A lone acidic residue, a glutamate, sits among aromatic side chains on a helical face of this target, and any binder that covers the site has to deal with both its charge and its greasy neighbors. The target is thymidylate kinase from Campylobacter fetus subsp. fetus, the enzyme that phosphorylates dTMP to dTDP. No binding measurements support what follows: the structures and the verdicts on binding were all computed.

Target sequence: MLVNFEGVDGVGKSTQISLLKEFRNDAVITKEPGGTEFGLMVRDYLLKNASKISNKTEIFLFLADRAEHYEKVLKPNYANLVLNDRSFVSGMAYAMANDSSLDIGLLLDLNKFALNSDLGDKFVFLKADEILLRNRLFSRGTSDEIEMRGIEYLMRVQGFMSIILSDLKFDVLEIDASLEVLEIQEKIRKFI

The binder is a 63-residue minibinder that meets the target mainly through its first helix, with help from its second.

Starting design: MPKFEDMSEEAALDFVDDFYIDQQFAIKVNYGGSPKHPRYMAELEELYEELKREVAEAKRAAQ

Co-folded model of the target and the binder:
């Protein structure tokens, strides 16, 4: 069973995945990008160059990571519980946040190609408001401009995650990320 | 910003790296081709280096 955890940075995906591994210690934990040796190279490249590359280059880098991650991690573990930190939904959401004129149908078809149409069984979507993101991501030292634009960008990414997940008929658990950590974890355990 | 002392070193560094990547995307979308882009990137890079130092300090204090 493939469970994709979605949400912008600051919503607590990794915390919930770690707690869920304690309950289901047979689970395989992985992530996108960076779930393979090649994926780590993609992640390192983005770390150094995300502000410098074209939007199309970014999309193809994430698709390359996703294709390798499918072949090396997701496909071999089809019979196991897999907890995936980000999926194709993140990839599409970032692409649309960077250029809202992109065709969602095309982005979905590219991701279906990368994944052999194996999009996953369940989605956990952690959502945050601007106040939560500000408190978790920005606490000091940044200019008001960087903080405001950073929050606005992440809220747009989350908005596209919502659209993508609502338009696809997946089994989705949407959770308010401001809830207590153990309350969120209890909901996740009932869902899987 | 989270309390890095409450996280493993790996988790803290991953968080800082993800934050840095996200802010690079935000700057590109809002300021790509703008003369403000180099200034905001320089400010972000200073913050990124400071956050990595904070992770190192939290790790040392936990030892």
């Amino acid at each position: 069973m493939l469970v994709n955890f979605e949400g912008v940075d600051g919503v607590g995906k990794s915390t919930q995945i770690s707690l869920l591994k304690e309950f289901r210690n047979d689970a395989v934990i992985t992530k996108e990008p960076g779930g393979t040796e090649f994926g780590l190279m993609v992640r390192d490249y983005l770390l150094k160059n995300a502000s410098k590359i074209s939007n199309k280059t970014e999309i193809f880098l994430f698709l390359a990571d996703r294709a390798e991650h499918y072949e090396k991690v997701l496909k071999p573990n089809y019979a196991n519980l897999v907890l995936n930190d980000r999926s194709f939904v993140s990839g599409m959401a970032y692409a649309m946040a960077n250029d809202s004129s992109l065709d969602i149908g095309l982005l979905l078809d590219l991701n279906k190609f990368a994944l052999n149409s194996d999009l996953g069984d369940k989605f956990v979507f952690l959502k945050a408001d601007e106040i939560l993101l500000r408190n978790r991501l920005f606490s000091r030292g940044t200019s008001d401009e960087i903080e405001m634009r950073g929050i606005e960008y992440l809220m747009r990414v989350q908005g596209f995650m919502s659209i993508i997940l609502s338009d696809l008929k997946f089994d989705v658990l949407e959770i308010d990320a401001s809830l207590e950590v153990l309350e969120i974890q209890e909901k996740i355990r009932k869902f899987i | 910003m989270p309390k890095f002392e409450d996280m493993s070193e790996e988790a803290a560094l991953d968080f800082v790296d993800d934050f840095y990547i996200d802010q690079q995307f935000a700057i590109k979308v809002n300021y790509g081709g703008s003369p403000k882009h180099p200034r905001y990137m320089a400010e972000l890079e200073e913050l990124y280096e400071e956050l990595k130092r904070e992770v190192a300090e939290a790790k040392r204090a936990a030892q």

The glutamate is the target's Glu58, with Phe62, Tyr94 and Tyr153 nearby. In the starting model the binder's Phe25 packed among them, while its Lys28 formed a salt bridge with Glu58. Further along lay target Leu46 and Leu47, then a charged patch containing Asp9, Lys31 and Arg43. On another side were Leu137 and Phe138, and beyond them Glu145, Ile146 and Arg149. Each round below tested one or two substitutions on the baseline, meaning the best design so far.

## Round 1: Asp22→Ser

Asp22, on the binder's first helix, packed against target Tyr94 and Leu154 and hydrogen-bonded to Tyr94. It also placed its negative charge close to the target's Asp9. The substitution kept a small polar group but removed the charge.

This change was expected to help, and Ser22 entered the baseline. The serine hydrogen-bonded to Asp9 and still packed on Tyr94, though contact with Leu154 was gone. Relief of the repulsion between two acids is the likely reason.

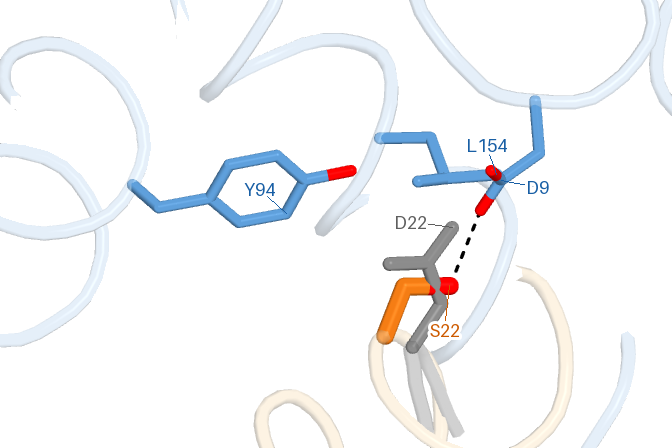
Close-up of Asp22→Ser, with the old side chain in gray, the new one in orange and target residues Asp9, Tyr94 and Leu154 in blue. These views use one predicted model apiece and draw its polar contacts as dashes; only those that persist from model to model count as bonds in the text.

## Round 2: Met1→Ser and Glu54→Tyr

Met1, in the loop before the first helix, shared a backbone-to-backbone hydrogen bond with target Arg136 and packed on Leu137. Glu54, on the second helix, had no steady target contact in the baseline.

Together the substitutions were expected to be neutral, so the baseline stood. Ser1 had only slight contact with Arg136, and Tyr54 found no lasting partner. Small shifts elsewhere, including new packing of binder Phe25 on target Leu46, may have balanced the loss at the chain's start.

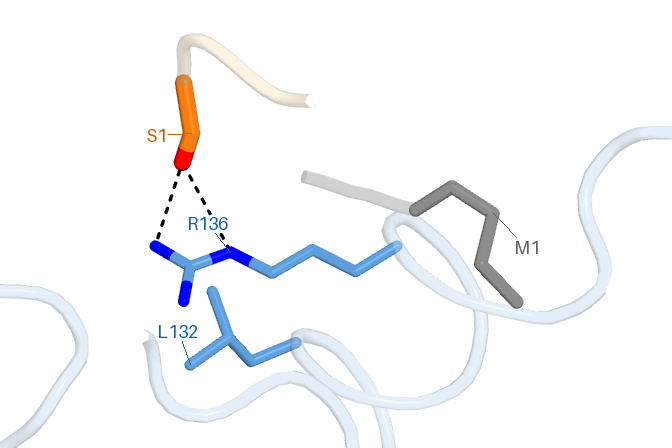
Close-up of Met1→Ser, with the old binder laid onto the new pose and target residues Leu132 and Arg136 drawn.

## Round 3: Ile21→Ala and Val29→Tyr

Both positions lie on the first helix. Ile21 packed against target Leu46 and Leu47, and Val29 against Asn98. One substitution shortened a side chain; the other put in a large aromatic one.

The pair was expected to hurt badly, and neither change was kept. Ala21 made only marginal contact with Leu47, whereas Tyr29 reached Asn98, Tyr153 and Arg156. Alanine is probably too small to cover the two leucines, but the round cannot separate that loss from any cost of the tyrosine.

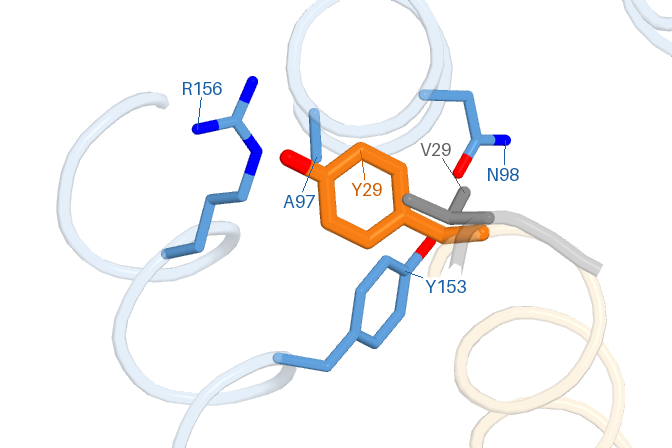
Close-up of Val29→Tyr, with target residues Ala97, Asn98, Tyr153 and Arg156 drawn.

## Round 4: Asp17→Leu and Val29→Tyr

The tyrosine at 29 was tried again, this time with a new partner. Asp17, on the first helix, packed against target Leu47; Val29 again started from its contact with Asn98.

This combination, too, was expected to hurt, though less severely, and the baseline did not change. Leu17 packed on Arg43 and Leu47, and Tyr29 on Tyr153 and Arg156. Meanwhile binder Gln24 lost its hydrogen bond to the backbone of Ala50 and its packing on Ser51. That loss may have outweighed the added bulk, but blame cannot be assigned to either substitution.

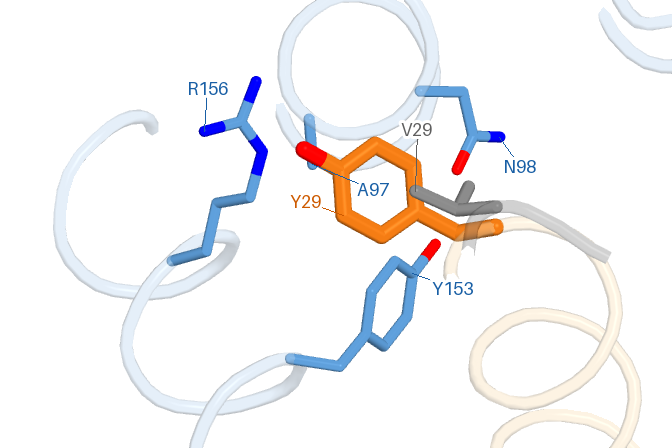
Close-up of Val29→Tyr in the second pairing, with target residues Ala97, Asn98, Tyr153 and Arg156 drawn.

## Round 5: Lys28→Leu

Lys28 sat on the first helix beside the target's distinctive acid. It formed a salt bridge with Glu58, hydrogen-bonded to Asn55 and to the backbone of Ile53, and packed on Ser51. Leucine is of middling length but has no charge and no hydrogen-bonding group.

A large loss was expected, and Lys28 stayed. The model gave no reliable placement for the variant, so its new contacts cannot be read. The likely reason is that leucine could not replace the lysine's charge pairing with Glu58 or its hydrogen bonds.

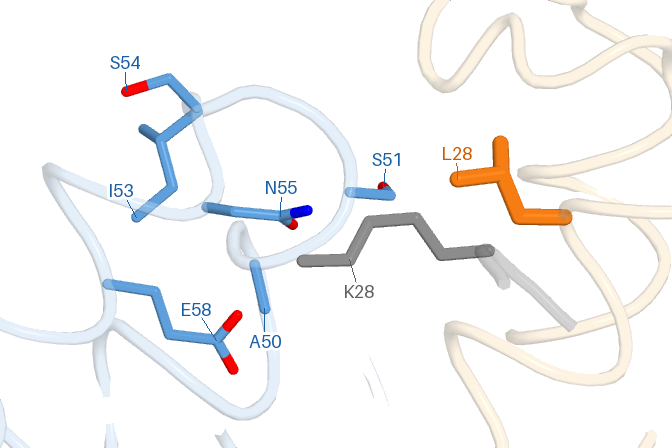
Close-up of Lys28→Leu, with target residues Ala50, Ser51, Ile53, Ser54, Asn55 and Glu58 drawn.

## Round 6: Gln23→Glu and Glu54→Ala

Gln23, on the first helix, packed on target Phe138 and Gly150. Glu54, on the second, still had no steady contact. One substitution added a negative charge, and the other took one away.

As a pair they were expected to hurt badly, and both were dropped. Glu23 had only faint contact with Phe138, Ile146, Arg149 and Gly150, while Ala54 touched nothing steadily. Binder Tyr31 also lost its hydrogen bond to, and packing on, target Glu145. A charged side chain may suit Phe138 less well than a neutral one, but the contacts do not fully explain so large a drop, and the two changes were not separated.

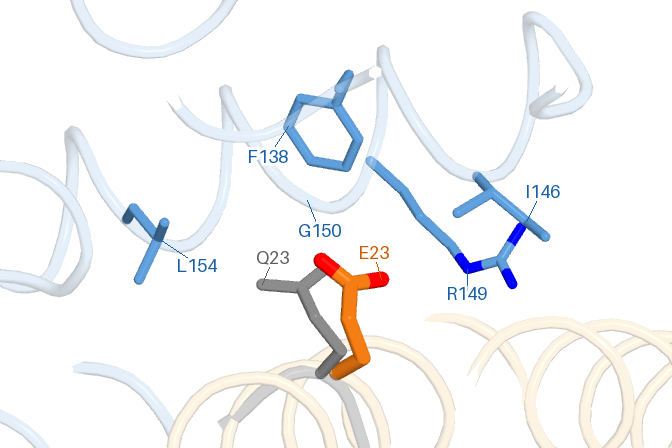
Close-up of Gln23→Glu, with target residues Phe138, Ile146, Arg149, Gly150 and Leu154 drawn.

## Round 7: Met1→Tyr and Gln24→Arg

Met1 still held its backbone hydrogen bond with target Arg136 and its packing on Leu137. Gln24, on the first helix, hydrogen-bonded to the backbone of target Leu47, Ala50 and Ser51, and packed on the last two.

The pair was expected to hurt, leaving the baseline as it was. Tyr1 kept Met1's contacts and added Arg140, but Arg24 kept only packing on Ala50. Losing glutamine's hydrogen bonds to the target backbone is a plausible cause, though the two substitutions were tested only together.

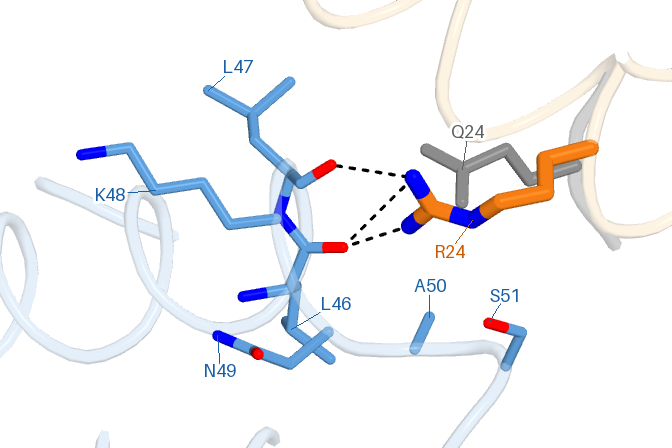
Close-up of Gln24→Arg, with target residues Leu46, Leu47, Lys48, Asn49, Ala50 and Ser51 drawn.

## Round 8: Phe15→Gly and Tyr31→Gln

These positions lie toward opposite ends of the first helix. Phe15 packed on target Leu137. Tyr31 hydrogen-bonded to Glu145 and packed on both Glu145 and Arg149. Each substitution removed an aromatic ring.

The outlook was much worse, with the double change expected to hurt badly; both aromatics stayed. No dependable pose came out for either new residue. The loss of two rings' worth of contact area is a reasonable guess at the cause, but their shares remain unknown.

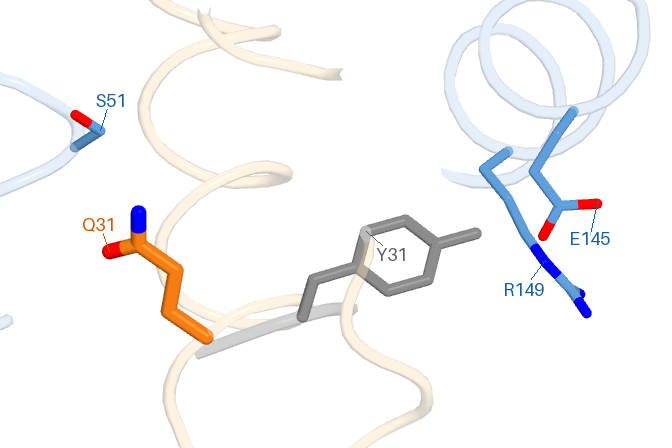
Close-up of Tyr31→Gln, with the variant laid onto the earlier design's pose and target residues Ser51, Glu145 and Arg149 drawn.

## Round 9: Phe19→Glu

Phe19, on the first helix, packed on target Leu137 and Phe138. The substitution exchanged an aromatic ring for a negatively charged side chain.

On its own, this was expected to hurt, and Phe19 remained. Glu19 still packed on Leu137 and Phe138, but it brought a negative charge close to target Asp9. Binder Met1 and Phe15 also lost their packing on Leu137. Repulsion from Asp9, along with the poor match between a charge and a nonpolar patch, probably accounts for the result.

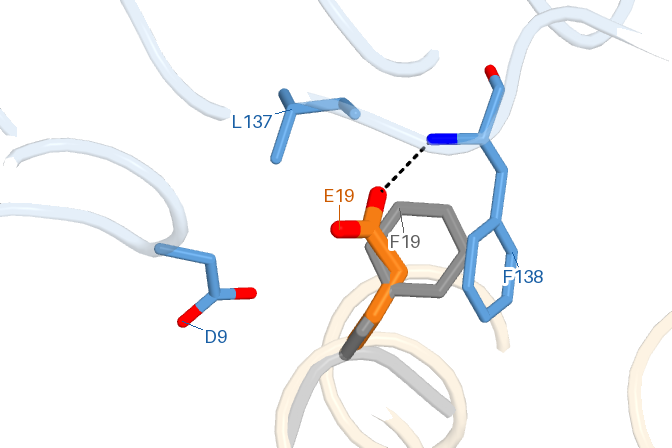
Close-up of Phe19→Glu, with target residues Asp9, Leu137 and Phe138 drawn.

## Round 10: Ala26→Arg

Ala26, on the first helix, packed on target Tyr153. Arginine is far longer and carries a positive charge.

The predicted effect was neutral, so the alanine was retained. Arg26 packed on Arg149, Gly150 and Tyr153, a wider reach than before. Elsewhere, however, Met1 lost its contacts with Arg136 and Leu137, and Gln23 its packing on Gly150. The extra contact may simply have been offset by those losses.

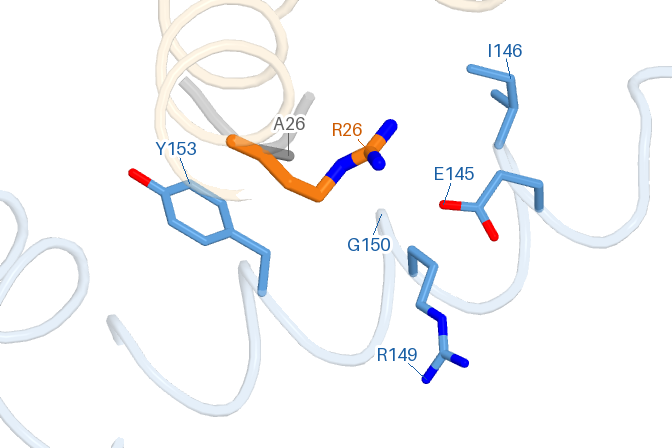
Close-up of Ala26→Arg, with target residues Glu145, Ile146, Arg149, Gly150 and Tyr153 drawn.

## Round 11: Asp18→Tyr and Ser22→Val

Asp18, on the first helix, formed a salt bridge with target Arg43 despite lying near the like-charged Asp9. Ser22, gained in the first round, hydrogen-bonded to Asp9 and packed on Tyr94. Both substitutions replaced smaller polar residues with bulkier ones.

The two together were expected to hurt, and neither was carried forward. Tyr18 packed on Pro33 and Arg86 and hydrogen-bonded to the backbone of Pro33; Val22 packed on Tyr94 and Tyr153. New packing apparently did not repay the lost salt bridge and the lost hydrogen bond to Asp9, although which loss mattered more is unresolved.

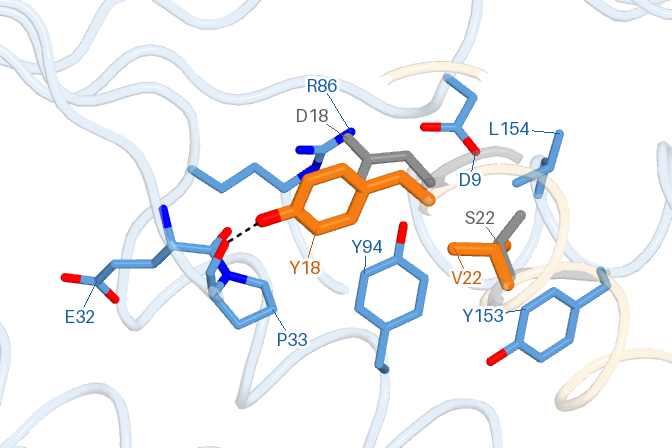
Close-up of Asp18→Tyr and Ser22→Val, with target residues Asp9, Glu32, Pro33, Arg86, Tyr94, Tyr153 and Leu154 drawn.

## Round 12: Asp17→Glu and Phe25→Met

Asp17 packed on target Leu47. Phe25 packed on Ala50, Glu58, Phe62, Tyr94 and Tyr153. The first substitution lengthened an acid, and the second replaced a ring with a flexible, nonpolar chain.

Here the pair was expected to help, and both Glu17 and Met25 joined the baseline. Glu17 formed a salt bridge with Arg43 while still packing on Leu47. Met25 kept every contact of the phenylalanine except Ala50. The new charge pairing is an appealing explanation, but no round tested either substitution alone.

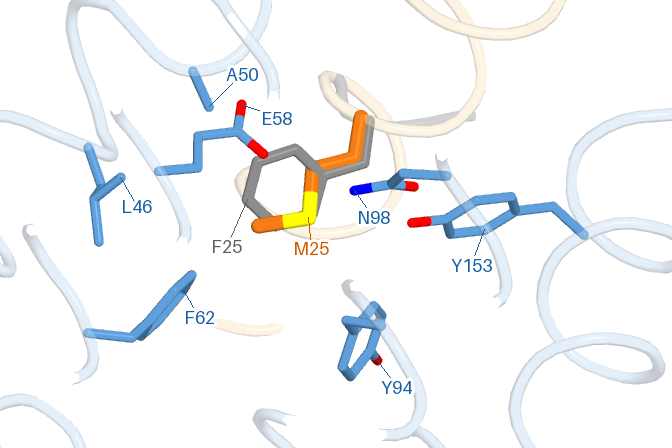
Close-up of Phe25→Met, with target residues Leu46, Ala50, Glu58, Phe62, Tyr94, Asn98 and Tyr153 drawn.

## Round 13: Leu47→Ile

This was the binder's own Leu47, on its second helix, not the target residue with the same number. It packed on target Thr142. The substitution only rearranged a nonpolar side chain of the same size.

It was expected to make little difference, and leucine stayed. Ile47 also packed on Thr142. The near-equal size and polarity of the two residues fit that result.

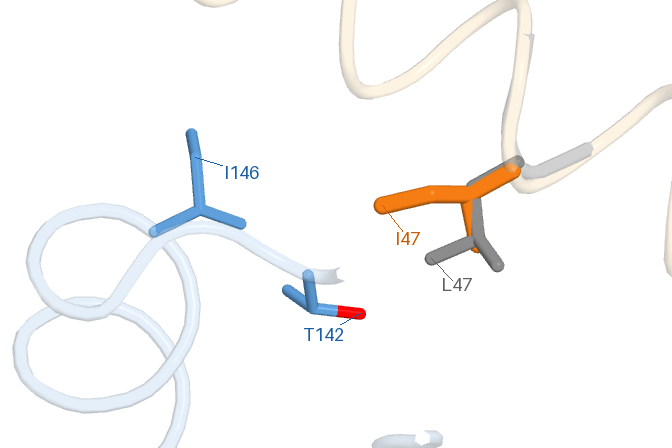
Close-up of the binder's Leu47→Ile, with target residues Thr142 and Ile146 drawn.

## Round 14: Ala26→Thr

Position 26 was revisited. Ala26 still packed on target Tyr153, and threonine offered a modest increase in size plus a hydroxyl group.

This time the change was expected to hurt, so alanine held its place. Thr26 packed on Arg149 as well as Tyr153, and no contact was lost elsewhere. The contacts therefore do not explain the decline. With the arginine result, they suggest only that reaching more of the target here brings no benefit by itself.

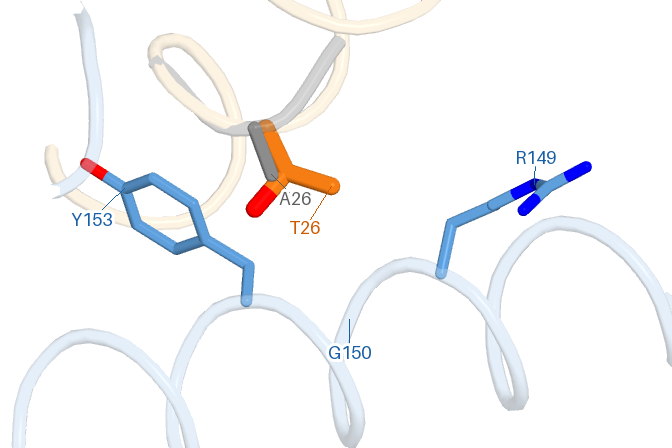
Close-up of Ala26→Thr, with target residues Arg149, Gly150 and Tyr153 drawn.

## Round 15: Met25→Arg and Glu43→Gln

Met25 packed on target Glu58, Phe62, Tyr94 and Tyr153. Glu43, on the second helix, hydrogen-bonded to Ser143. One substitution introduced a positive charge beside Glu58; the other neutralized an acid.

The combination was expected to hurt badly and was rejected. Arg25 kept all four packing contacts and even gained a salt bridge with Glu58, while Gln43 packed on Ile146 in place of its bond to Ser143. Putting a charge among aromatic side chains may cost more than the salt bridge returns, but the change at 43 could also have contributed.

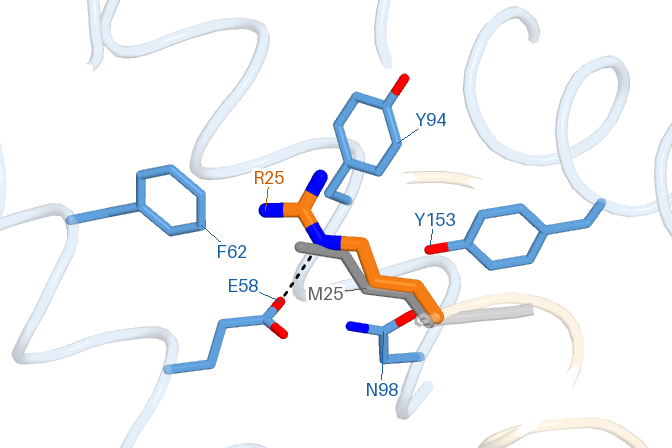
Close-up of Met25→Arg, with target residues Glu58, Phe62, Tyr94, Asn98 and Tyr153 drawn.

## Round 16: Tyr20→Phe

Tyr20, on the first helix, packed on target Leu47. The substitution removed only its hydroxyl group.

No real change was expected, and the tyrosine was left in place. Phe20 packed on Leu47 just as before. The hydroxyl had no recorded partner on the target, so its removal probably cost little.

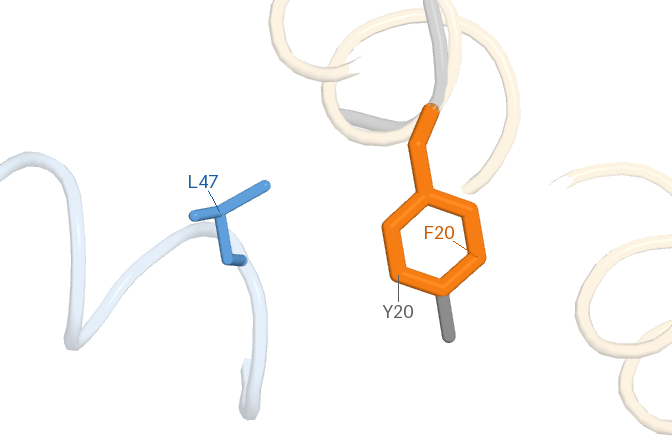
Close-up of Tyr20→Phe, with target residue Leu47 drawn.

## Round 17: Tyr20→Met and Tyr40→Phe

Tyr20 again began from its packing on target Leu47. Tyr40, on the second helix, hydrogen-bonded to Glu145 and packed on it.

The two substitutions were expected to help as a pair, and both were adopted. Met20 had little contact with Leu47. Phe40 gave up the hydrogen bond but packed on Ile146 as well as Glu145, and Glu43 gained a hydrogen bond to the backbone of Ser143. A less polar ring beside Ile146 is one plausible reason, though the contribution of Met20 was not isolated.

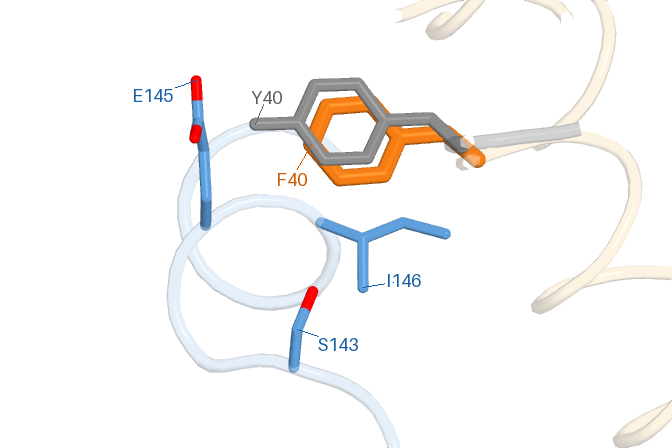
Close-up of Tyr40→Phe, with target residues Ser143, Glu145 and Ile146 drawn.

## The final design

The design from Round 17 was the overall best, and it was predicted to be far better than the starting one. It carried five substitutions: Asp17→Glu, Tyr20→Met, Asp22→Ser, Phe25→Met and Tyr40→Phe.

Final design: MPKFEDMSEEAALDFVEDFMISQQMAIKVNYGGSPKHPRFMAELEELYEELKREVAEAKRAAQ

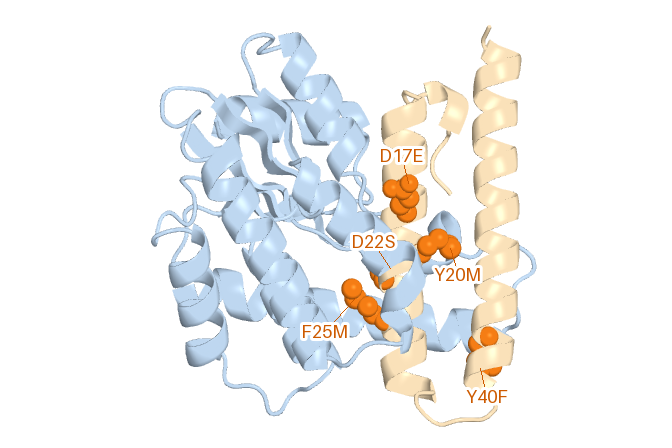
The whole final complex, with the target in pale blue, the binder in pale orange and the side chains that differ from the start shown as orange spheres.

## What this target wants from a binder

The predictions favor a first helix that carries most of the interface. Its clearest requirement was a lysine at position 28, facing target Glu58, Asn55 and the backbone of Ile53; leucine alone in that place was expected to hurt badly. Next to it, position 25 appeared to want a nonpolar side chain among Phe62, Tyr94 and Tyr153. Methionine and phenylalanine both served, while arginine appeared only in a poor pair.

Near target Asp9, the predictions favored fewer negative charges. Serine at 22 was better than aspartate, and phenylalanine at 19 was better than glutamate, each in a single-substitution test. Acids looked more useful where they could reach Arg43, as at positions 17 and 18, but the evidence there came from paired changes.

Several other preferences are tentative for the same reason: isoleucine at 21 against Leu46 and Leu47, glutamine at 24 for the target backbone, neutral glutamine at 23, and aromatics at 15 and 31. Tyrosine at 29 appeared in two losing pairs, so valine is the safer choice. At 26, small alanine is enough, since arginine brought no gain and threonine was expected to hurt. On the second helix, phenylalanine at 40 is promising but unproven alone, and position 47 accepted either leucine or isoleucine.

The main things to avoid are a negative charge near Asp9, the loss of Lys28, and the assumption that more contacts always mean stronger predicted binding.